Interviewer: The target is Protein hit from Methylobacterium frigidaeris: MRHTGCVFCAIEPDQVIDENDHAFLIRDLYAVKPLHSLVIPKRCVSDQLALEPAEILAVQDLVVRATDAIRALDPTVAGFNVGSNIGAVAGQKVFHAHIHIIPRRAGDSAPPPGAA

The starting minibinder is: GMSVEEFIARLPEMGFDPEASESFARAWVAGEIGPDDDLDDSPDDSDEPLMRRLIVRAFEKYVLQ

This is the structural model for those sequences.
Amino acid sequence: MRHTGCVFCAIEPDQVIDENDHAFLIRDLYAVKPLHSLVIPKRCVSDQLALEPAEILAVQDLVVRATDAIRALDPTVAGFNVGSNIGAVAGQKVFHAHIHIIPRRAGDSAPPPGAA
Amino acid sequence: GMSVEEFIARLPEMGFDPEASESFARAWVAGEIGPDDDLDDSPDDSDEPLMRRLIVRAFEKYVLQ
Repeated sequence: MRHTGCVFCAIEPDQVIDENDHAFLIRDLYAVKPLHSLVIPKRCVSDQLALEPAEILAVQDLVVRATDAIRALDPTVAGFNVGSNIGAVAGQKVFHAHIHIIPRRAGDSAPPPGAA
Repeated sequence: GMSVEEFIARLPEMGFDPEASESFARAWVAGEIGPDDDLDDSPDDSDEPLMRRLIVRAFEKYVLQ
């Protein structure tokens, strides 16, 4: 059977907090990390590298809106990890493109390159 | 609905990593772990919680319905 975007049918409608022409924003799938969010392209493609230019812009638009909203909600947020895991070796486990937005606070900086 | 074994076999075509999804789904169905158990909060393993929650929702849709 052709992959048709079945992943979206498992997402609760009340978790969609923002949307534009090509992507939508959800939160709280990761209850462990406060305000961890995802930007998800509507088209069913396996990863971020397969996005078309209009989709890239739509994703970036929601990333900017989400990070602005997160800073307003939680003043202790000092930065973000924004990105995706591409390929199983890099930790990708859901093969519909999605961009993580991970709020960071004082004391949770990643180790320097090569230290881990 | 779909049988448990058919569901697990179809996880890859739904878009899940074959090894990780089968491992979680079997343990979860057997009652051995919950979707929030043993999660690392490292940014490097950020896809595991997402995968687990989507699998649980798909199970509700395709097996329980």

Designer: Every structure and effect described here is computed by structure prediction rather than measured.

Interviewer: The first mutant is E13→V/G15→L, in the binder's first helix and the following loop. What happens?

Designer: Predicted affinity decreases sharply, with no reliable binding pose. E13 only grazes target H3, whereas G15 forms a backbone hydrogen bond with target F95. Leucine may not tolerate the backbone shape glycine allows, though the two edits can't be separated.

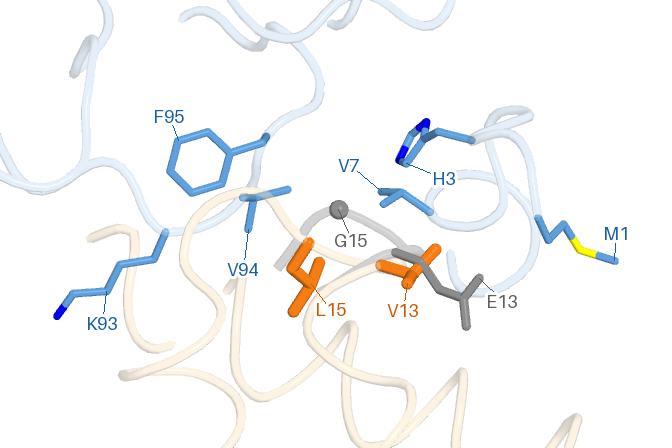
E13→V/G15→L overlaid on the earlier pose, with old side chains gray, new ones orange and target residues, including H3 and F95, blue. Here and below, any dashes link polar atoms that lie close in one sampled model; a bond that most other predictions lack is treated as absent in the text.

Interviewer: And L50→P/M51→Q, in the third helix?

Designer: That is predicted to weaken binding greatly, leaving the pose uncertain. L50 nestles among target Y30, L38, V94 and H98, and M51 lies against target K93. Proline can disrupt a helix and glutamine is more polar, so both may spoil this packing.

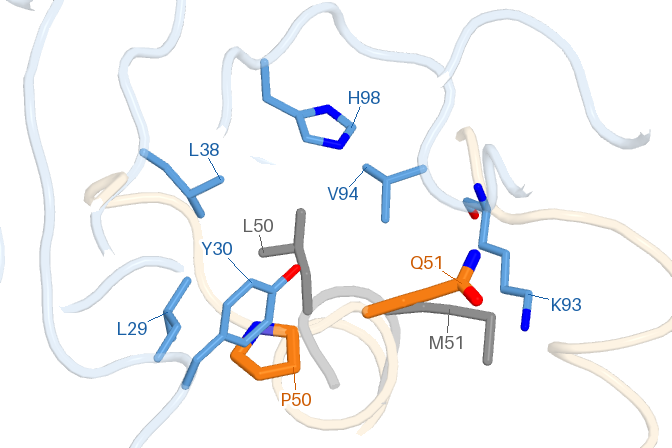
L50→P/M51→Q overlaid on the earlier pose, near target Y30, L38, K93 and V94.

Interviewer: What about D17→L, in the loop after the first helix?

Designer: Predicted affinity decreases, and the placement becomes unreliable. D17 rests against target K93 and F95 and bonds to K93 backbone to backbone. Leucine could keep that bond, so these contacts don't readily explain the loss.

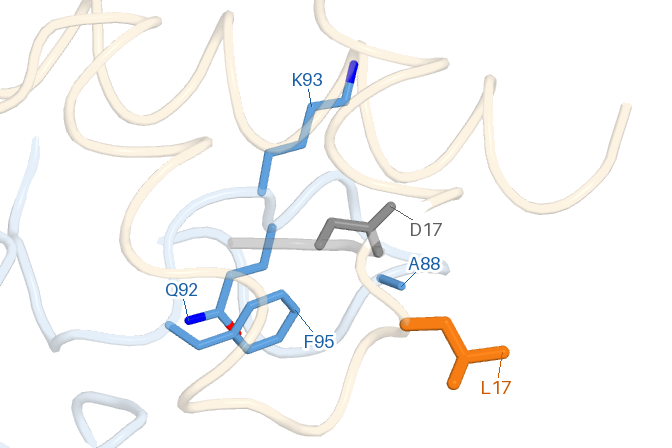
D17→L overlaid on the earlier pose, beside target A88, K93 and F95.

Interviewer: Suppose it is D17→R instead?

Designer: The decrease in predicted affinity is large, again without a dependable pose. Arginine brings a positive charge near target K93, and repulsion could be why it fares worse than leucine.

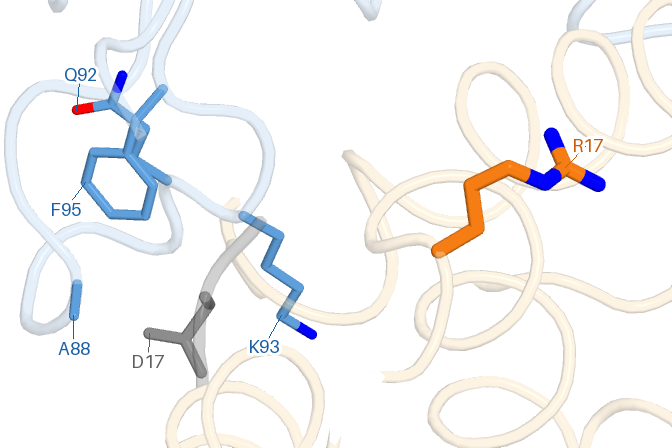
D17→R overlaid on the earlier pose, beside target Q92, K93 and F95.

Interviewer: How does D47→S fare, in the third helix?

Designer: It is predicted to weaken binding severely, and no convincing complex emerges. D47 hydrogen-bonds to target H98 and H100 and to the backbone of target K93 and V94, while touching target Q92. Serine is shorter and uncharged, and probably can't bridge those partners.

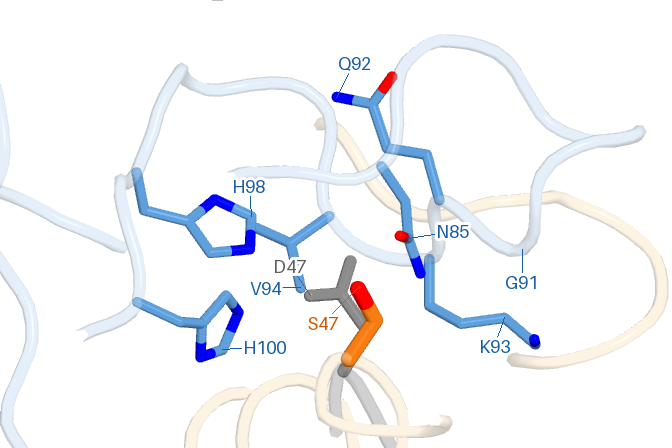
D47→S with target K93, V94, H98 and H100.

Interviewer: What does E13→H/E48→D do?

Designer: Predicted affinity decreases steeply, and the pose is in doubt. Binder E48 makes a salt bridge with target K93, while E13 contributes little contact. Aspartate keeps the charge but may fall short of the lysine, although the histidine could also be responsible.

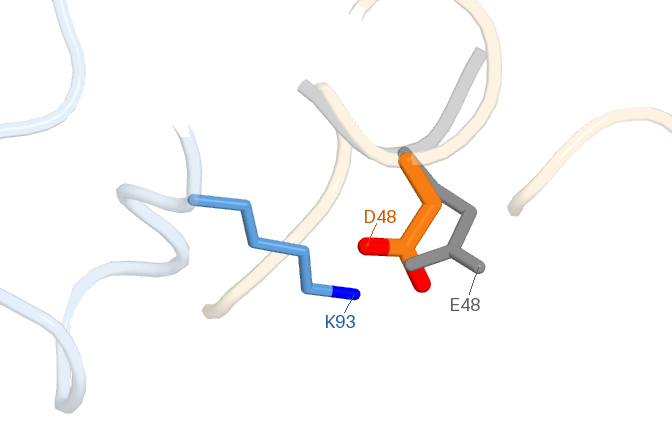
E48→D overlaid on the earlier pose, next to target K93.

Interviewer: And D47→N?

Designer: This is predicted to weaken binding, less than serine does, but still without a trustworthy pose. Asparagine has aspartate's size, yet loses the charge and replaces an acceptor with a donor. The target's histidines and backbone seem to need a carboxylate.

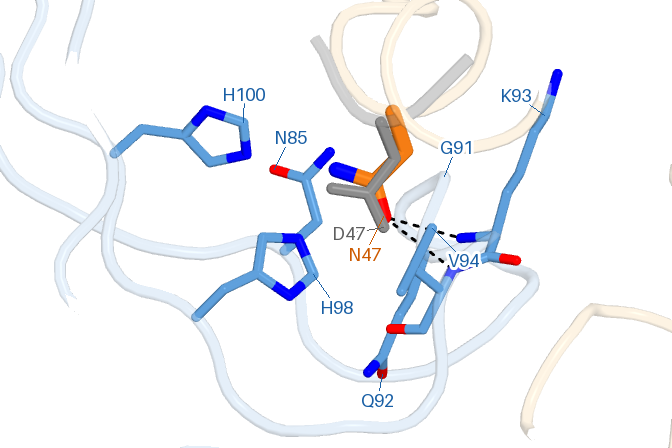
D47→N with target K93, V94, H98 and H100.

Interviewer: What happens next door, with S46→A?

Designer: Predicted affinity increases, so this becomes the working design. Serine hydrogen-bonds to target H100 and, through backbone, to target Y30. Alanine gives up both bonds and simply leans on H100. Binder R53 gains contact with Y30, while binder E48 loses some packing against target K93. Perhaps a small, nonpolar helix former suits this spot better than a hydroxyl.

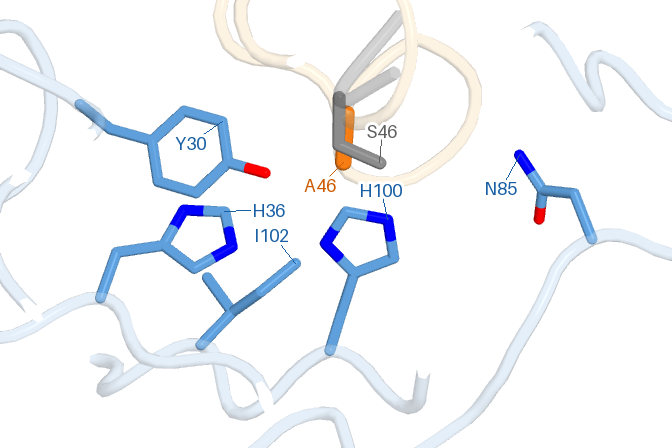
S46→A near target Y30, H36 and H100.

Interviewer: From there, what about L39→I/P43→H/D47→R, spanning the third helix's start and the loop before it?

Designer: Together they are predicted to weaken binding drastically, with no settled pose. L39 only brushes target V32, and P43 sits against target N81. I suspect the arginine most, since it reverses the charge facing target H98 and H100, but this mutant doesn't isolate it.

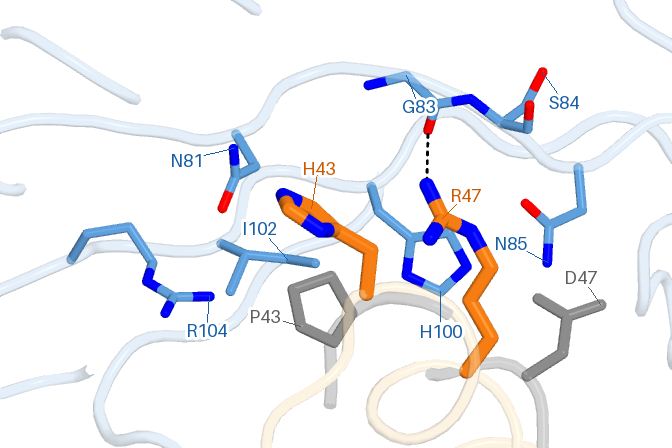
P43→H/D47→R among target N81, N85, H100 and I102.

Interviewer: And A46→D?

Designer: Predicted affinity decreases. Alanine packs against target H100, whereas aspartate only skims it and target N85. Binder P43 and D44 lose their contacts with target N81 and N85, respectively, despite some new packing from binder E48 and L54. A second carboxylate beside D47 may be hard to accommodate.

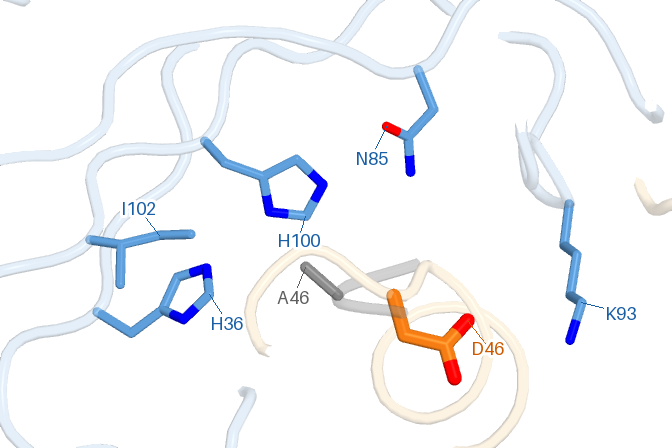
A46→D near target H36, N85 and H100.

Interviewer: What comes of D47→H/R53→M/R57→L, all in the third helix?

Designer: There is a large decrease in predicted affinity, and no credible pose. R53 lies on target Y30, and R57 hardly reaches target Q15 and L29. Losing D47's hydrogen bonds is a plausible cause, though removing two positive charges may also matter.

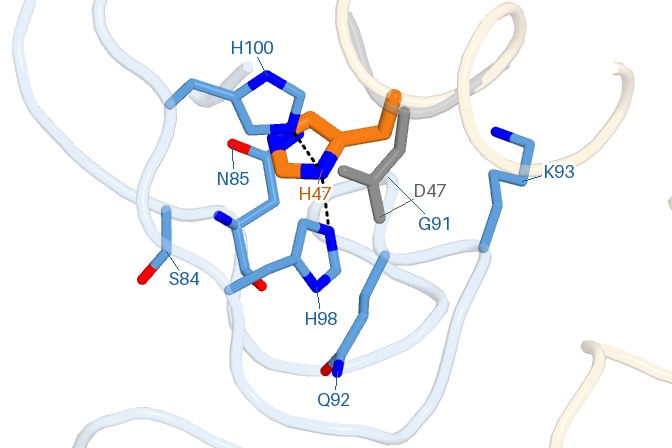
D47→H with target Q92, K93, H98 and H100.

Interviewer: How about P12→A/A46→N/L50→G?

Designer: They are predicted to weaken binding substantially, leaving placement unresolved. P12, in the first helix, has no consistent target contact. Asparagine puts a larger polar group by target H100, and glycine removes the side chain touching target F8, Y30, L38, V94 and H98. Emptying that pocket is probably costly, but no edit is tested separately.

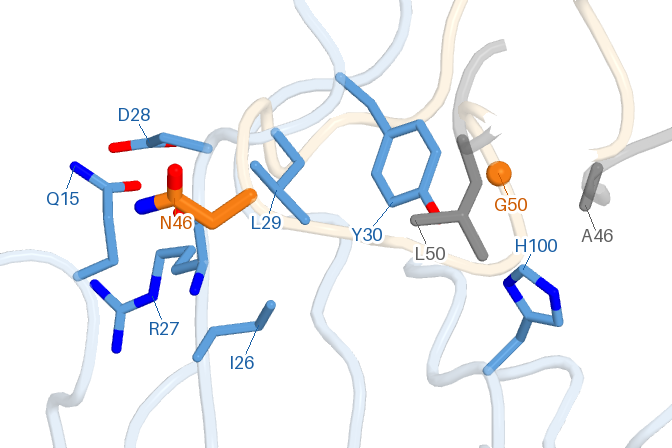
A46→N/L50→G overlaid on the earlier pose, near target L29, Y30 and H100.

Interviewer: What about D17→L again, this time as D17→L/D44→E/A58→Q?

Designer: This combination is predicted to strengthen binding and becomes the working design. L17 keeps the backbone bond and packing with target K93 and adds nonpolar contact with target A88 and F95. In the third helix, E44 retains the backbone bond to target N85, and Q58 reaches target V7, where alanine makes no lasting contact. D17→L alone lowers predicted affinity in the starting design, so any benefit may depend on its companions or on A46.

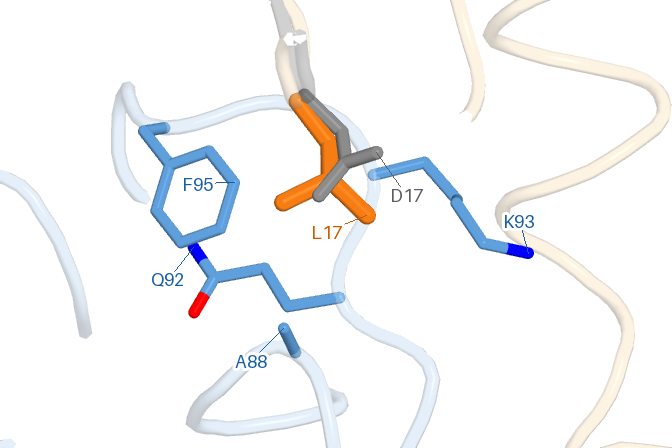
D17→L beside target A88, K93 and F95.

Interviewer: What does D47→R do by itself?

Designer: Predicted affinity decreases sharply, and the pose becomes unreliable. So this edit is damaging without help from others. A long, positive hydrogen-bond donor presumably can't replace a compact acceptor between the target's histidines and its K93–V94 backbone.

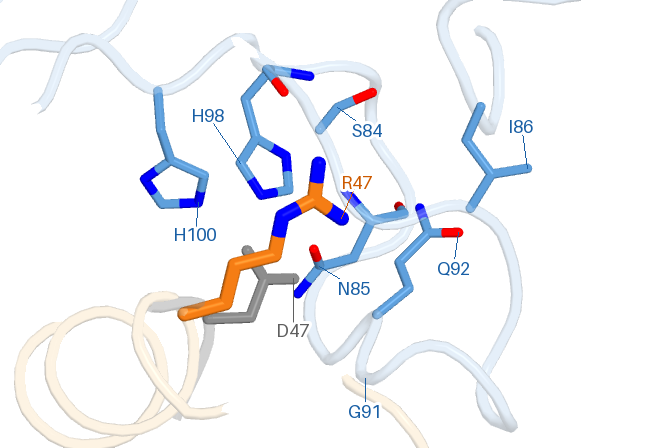
D47→R overlaid on the earlier pose, near target Q92, H98 and H100.

Interviewer: And E13→Q/F16→I/P43→L?

Designer: That set is predicted to weaken binding greatly, with no clear pose. E13 only skirts target T4, G5 and C6, but F16, in the loop, covers target V7 and V94, and P43 meets target N81. Branched isoleucine may cover the valines less well than a ring, though the blame can't be assigned.

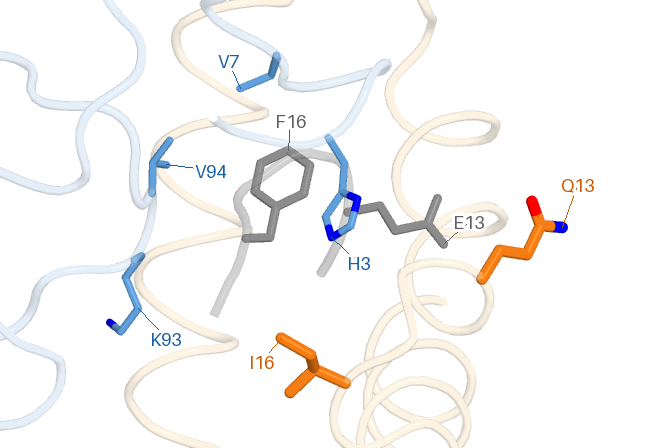
E13→Q/F16→I overlaid on the earlier pose, near target H3, V7 and V94.

Interviewer: What about D47→H alone?

Designer: Predicted affinity decreases markedly, without a believable complex. Histidine can hydrogen-bond, but it is bulkier and lacks the negative charge, so it probably fits poorly against target H98 and H100.

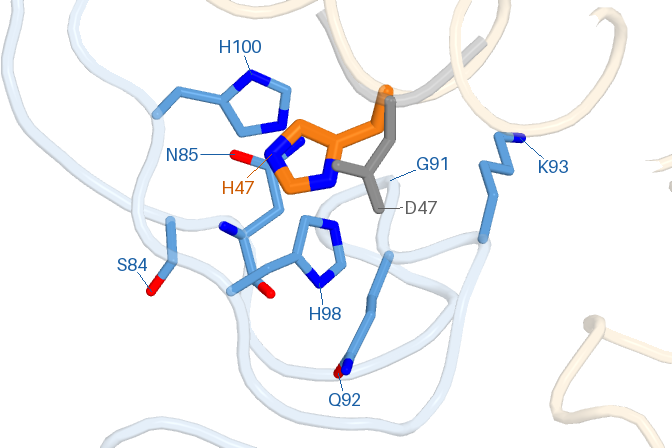
D47→H with target Q92, K93, H98 and H100.

Interviewer: How does P49→A/L50→I turn out, in the third helix?

Designer: The pair is predicted to strengthen binding, and both edits enter the working design. Position 49 shifts from target V32 to Y30. Isoleucine keeps target L38 and H98, trading F8 and V94 for L29 and H100. Binder D40 and A46 also gain contacts with target Y30.

There are costs: binder D41 approaches the like-charged target D108, and binder P43, E44 and D47 lose links to target N81, N85 and V94, respectively. Replacing proline may let the helix settle toward Y30, but neither edit can claim the gain alone.

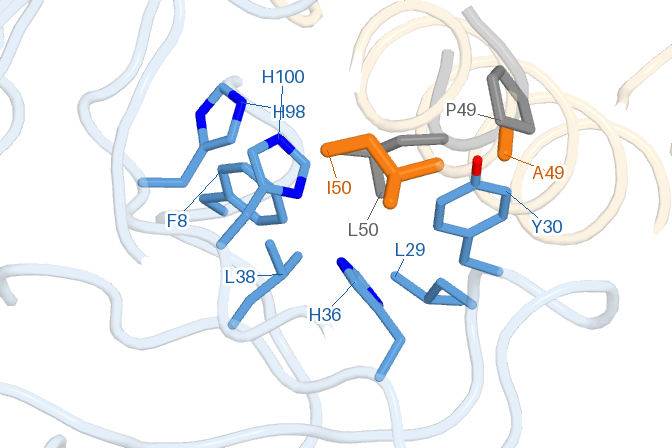
P49→A/L50→I among target L29, Y30, L38, H98 and H100.

Interviewer: And D41→K/D47→A?

Designer: A large decrease in predicted affinity follows, with no reliable pose. D41, in the loop before the third helix, touches target K33 and hydrogen-bonds to target S109. Lysine might relieve repulsion from target D108, but could lose those bonds and repel K33. Meanwhile alanine removes D47's carboxylate, probably enough to explain the result.

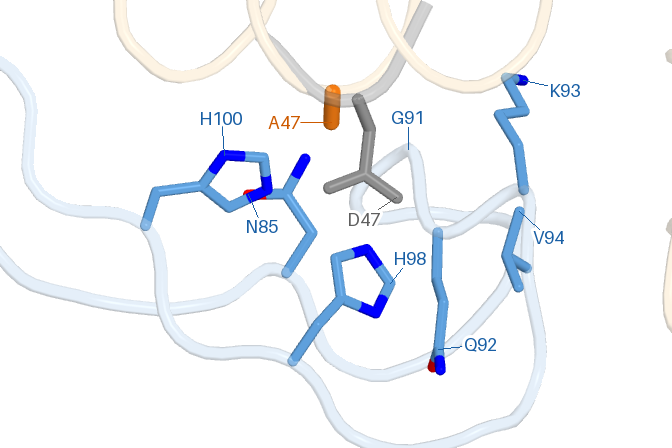
D47→A with target K93, V94, H98 and H100.

Interviewer: What about P43→W/A49→R/I50→L?

Designer: Predicted affinity is essentially unchanged, so the working design stays. Where proline makes only glancing contact, tryptophan spreads over target G83, S84, N85, H100 and I102 and hydrogen-bonds to N85. L50 regains target F8 and V94 but loses L29. R49, however, leaves target Y30 and nears the positive target K33, while binder D40 and A46 also lose Y30. The gains and losses may cancel.

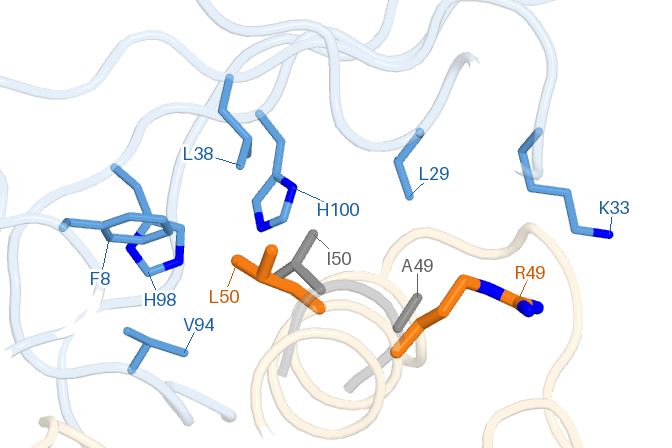
A49→R/I50→L near target F8, K33, L38 and V94.

Interviewer: Which design comes out best overall?

Designer: The one carrying D17→L/D44→E/S46→A/P49→A/L50→I/A58→Q. It is predicted to strengthen binding greatly over the start, with a confidently modelled interface. Its sequence is: GMSVEEFIARLPEMGFLPEASESFARAWVAGEIGPDDDLDDSPEDADEAIMRRLIVRQFEKYVLQ

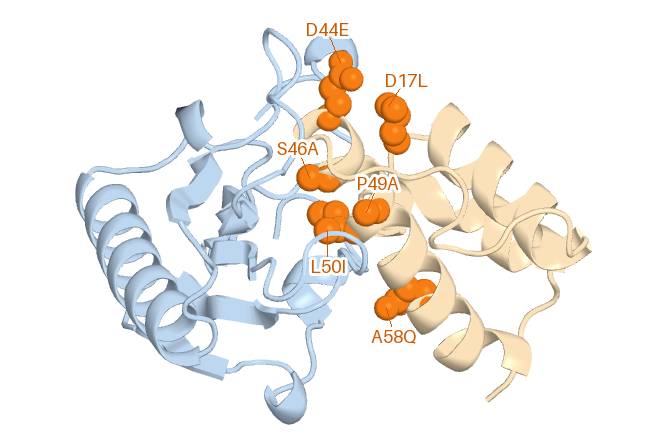
The final complex, with the target pale blue, the binder pale orange and side chains that differ from the start as orange spheres.

Interviewer: So what does this target want from a binder?

Designer: Above all, the predictions favor aspartate at binder position 47, hydrogen-bonding to target H98, H100 and the K93 backbone. Around it, they favor a small nonpolar residue at 46, alanine at 49 against target Y30, and isoleucine or leucine at 50 against target L38 and H98. Binder E48 supplies a salt bridge to target K93.

The other main patch is binder G15, F16 and L17, which make backbone bonds with target F95 and K93 and cover target V7, V94 and A88. Support for these residues, and for 48 to 50, comes from contacts and combined edits, so it is less direct.

The predictions argue against replacing D47, even with asparagine, and against aspartate at 46 or arginine at 17. More tentatively, they disfavor proline or glycine at 50, bulk at 15 and a shorter acid at 48.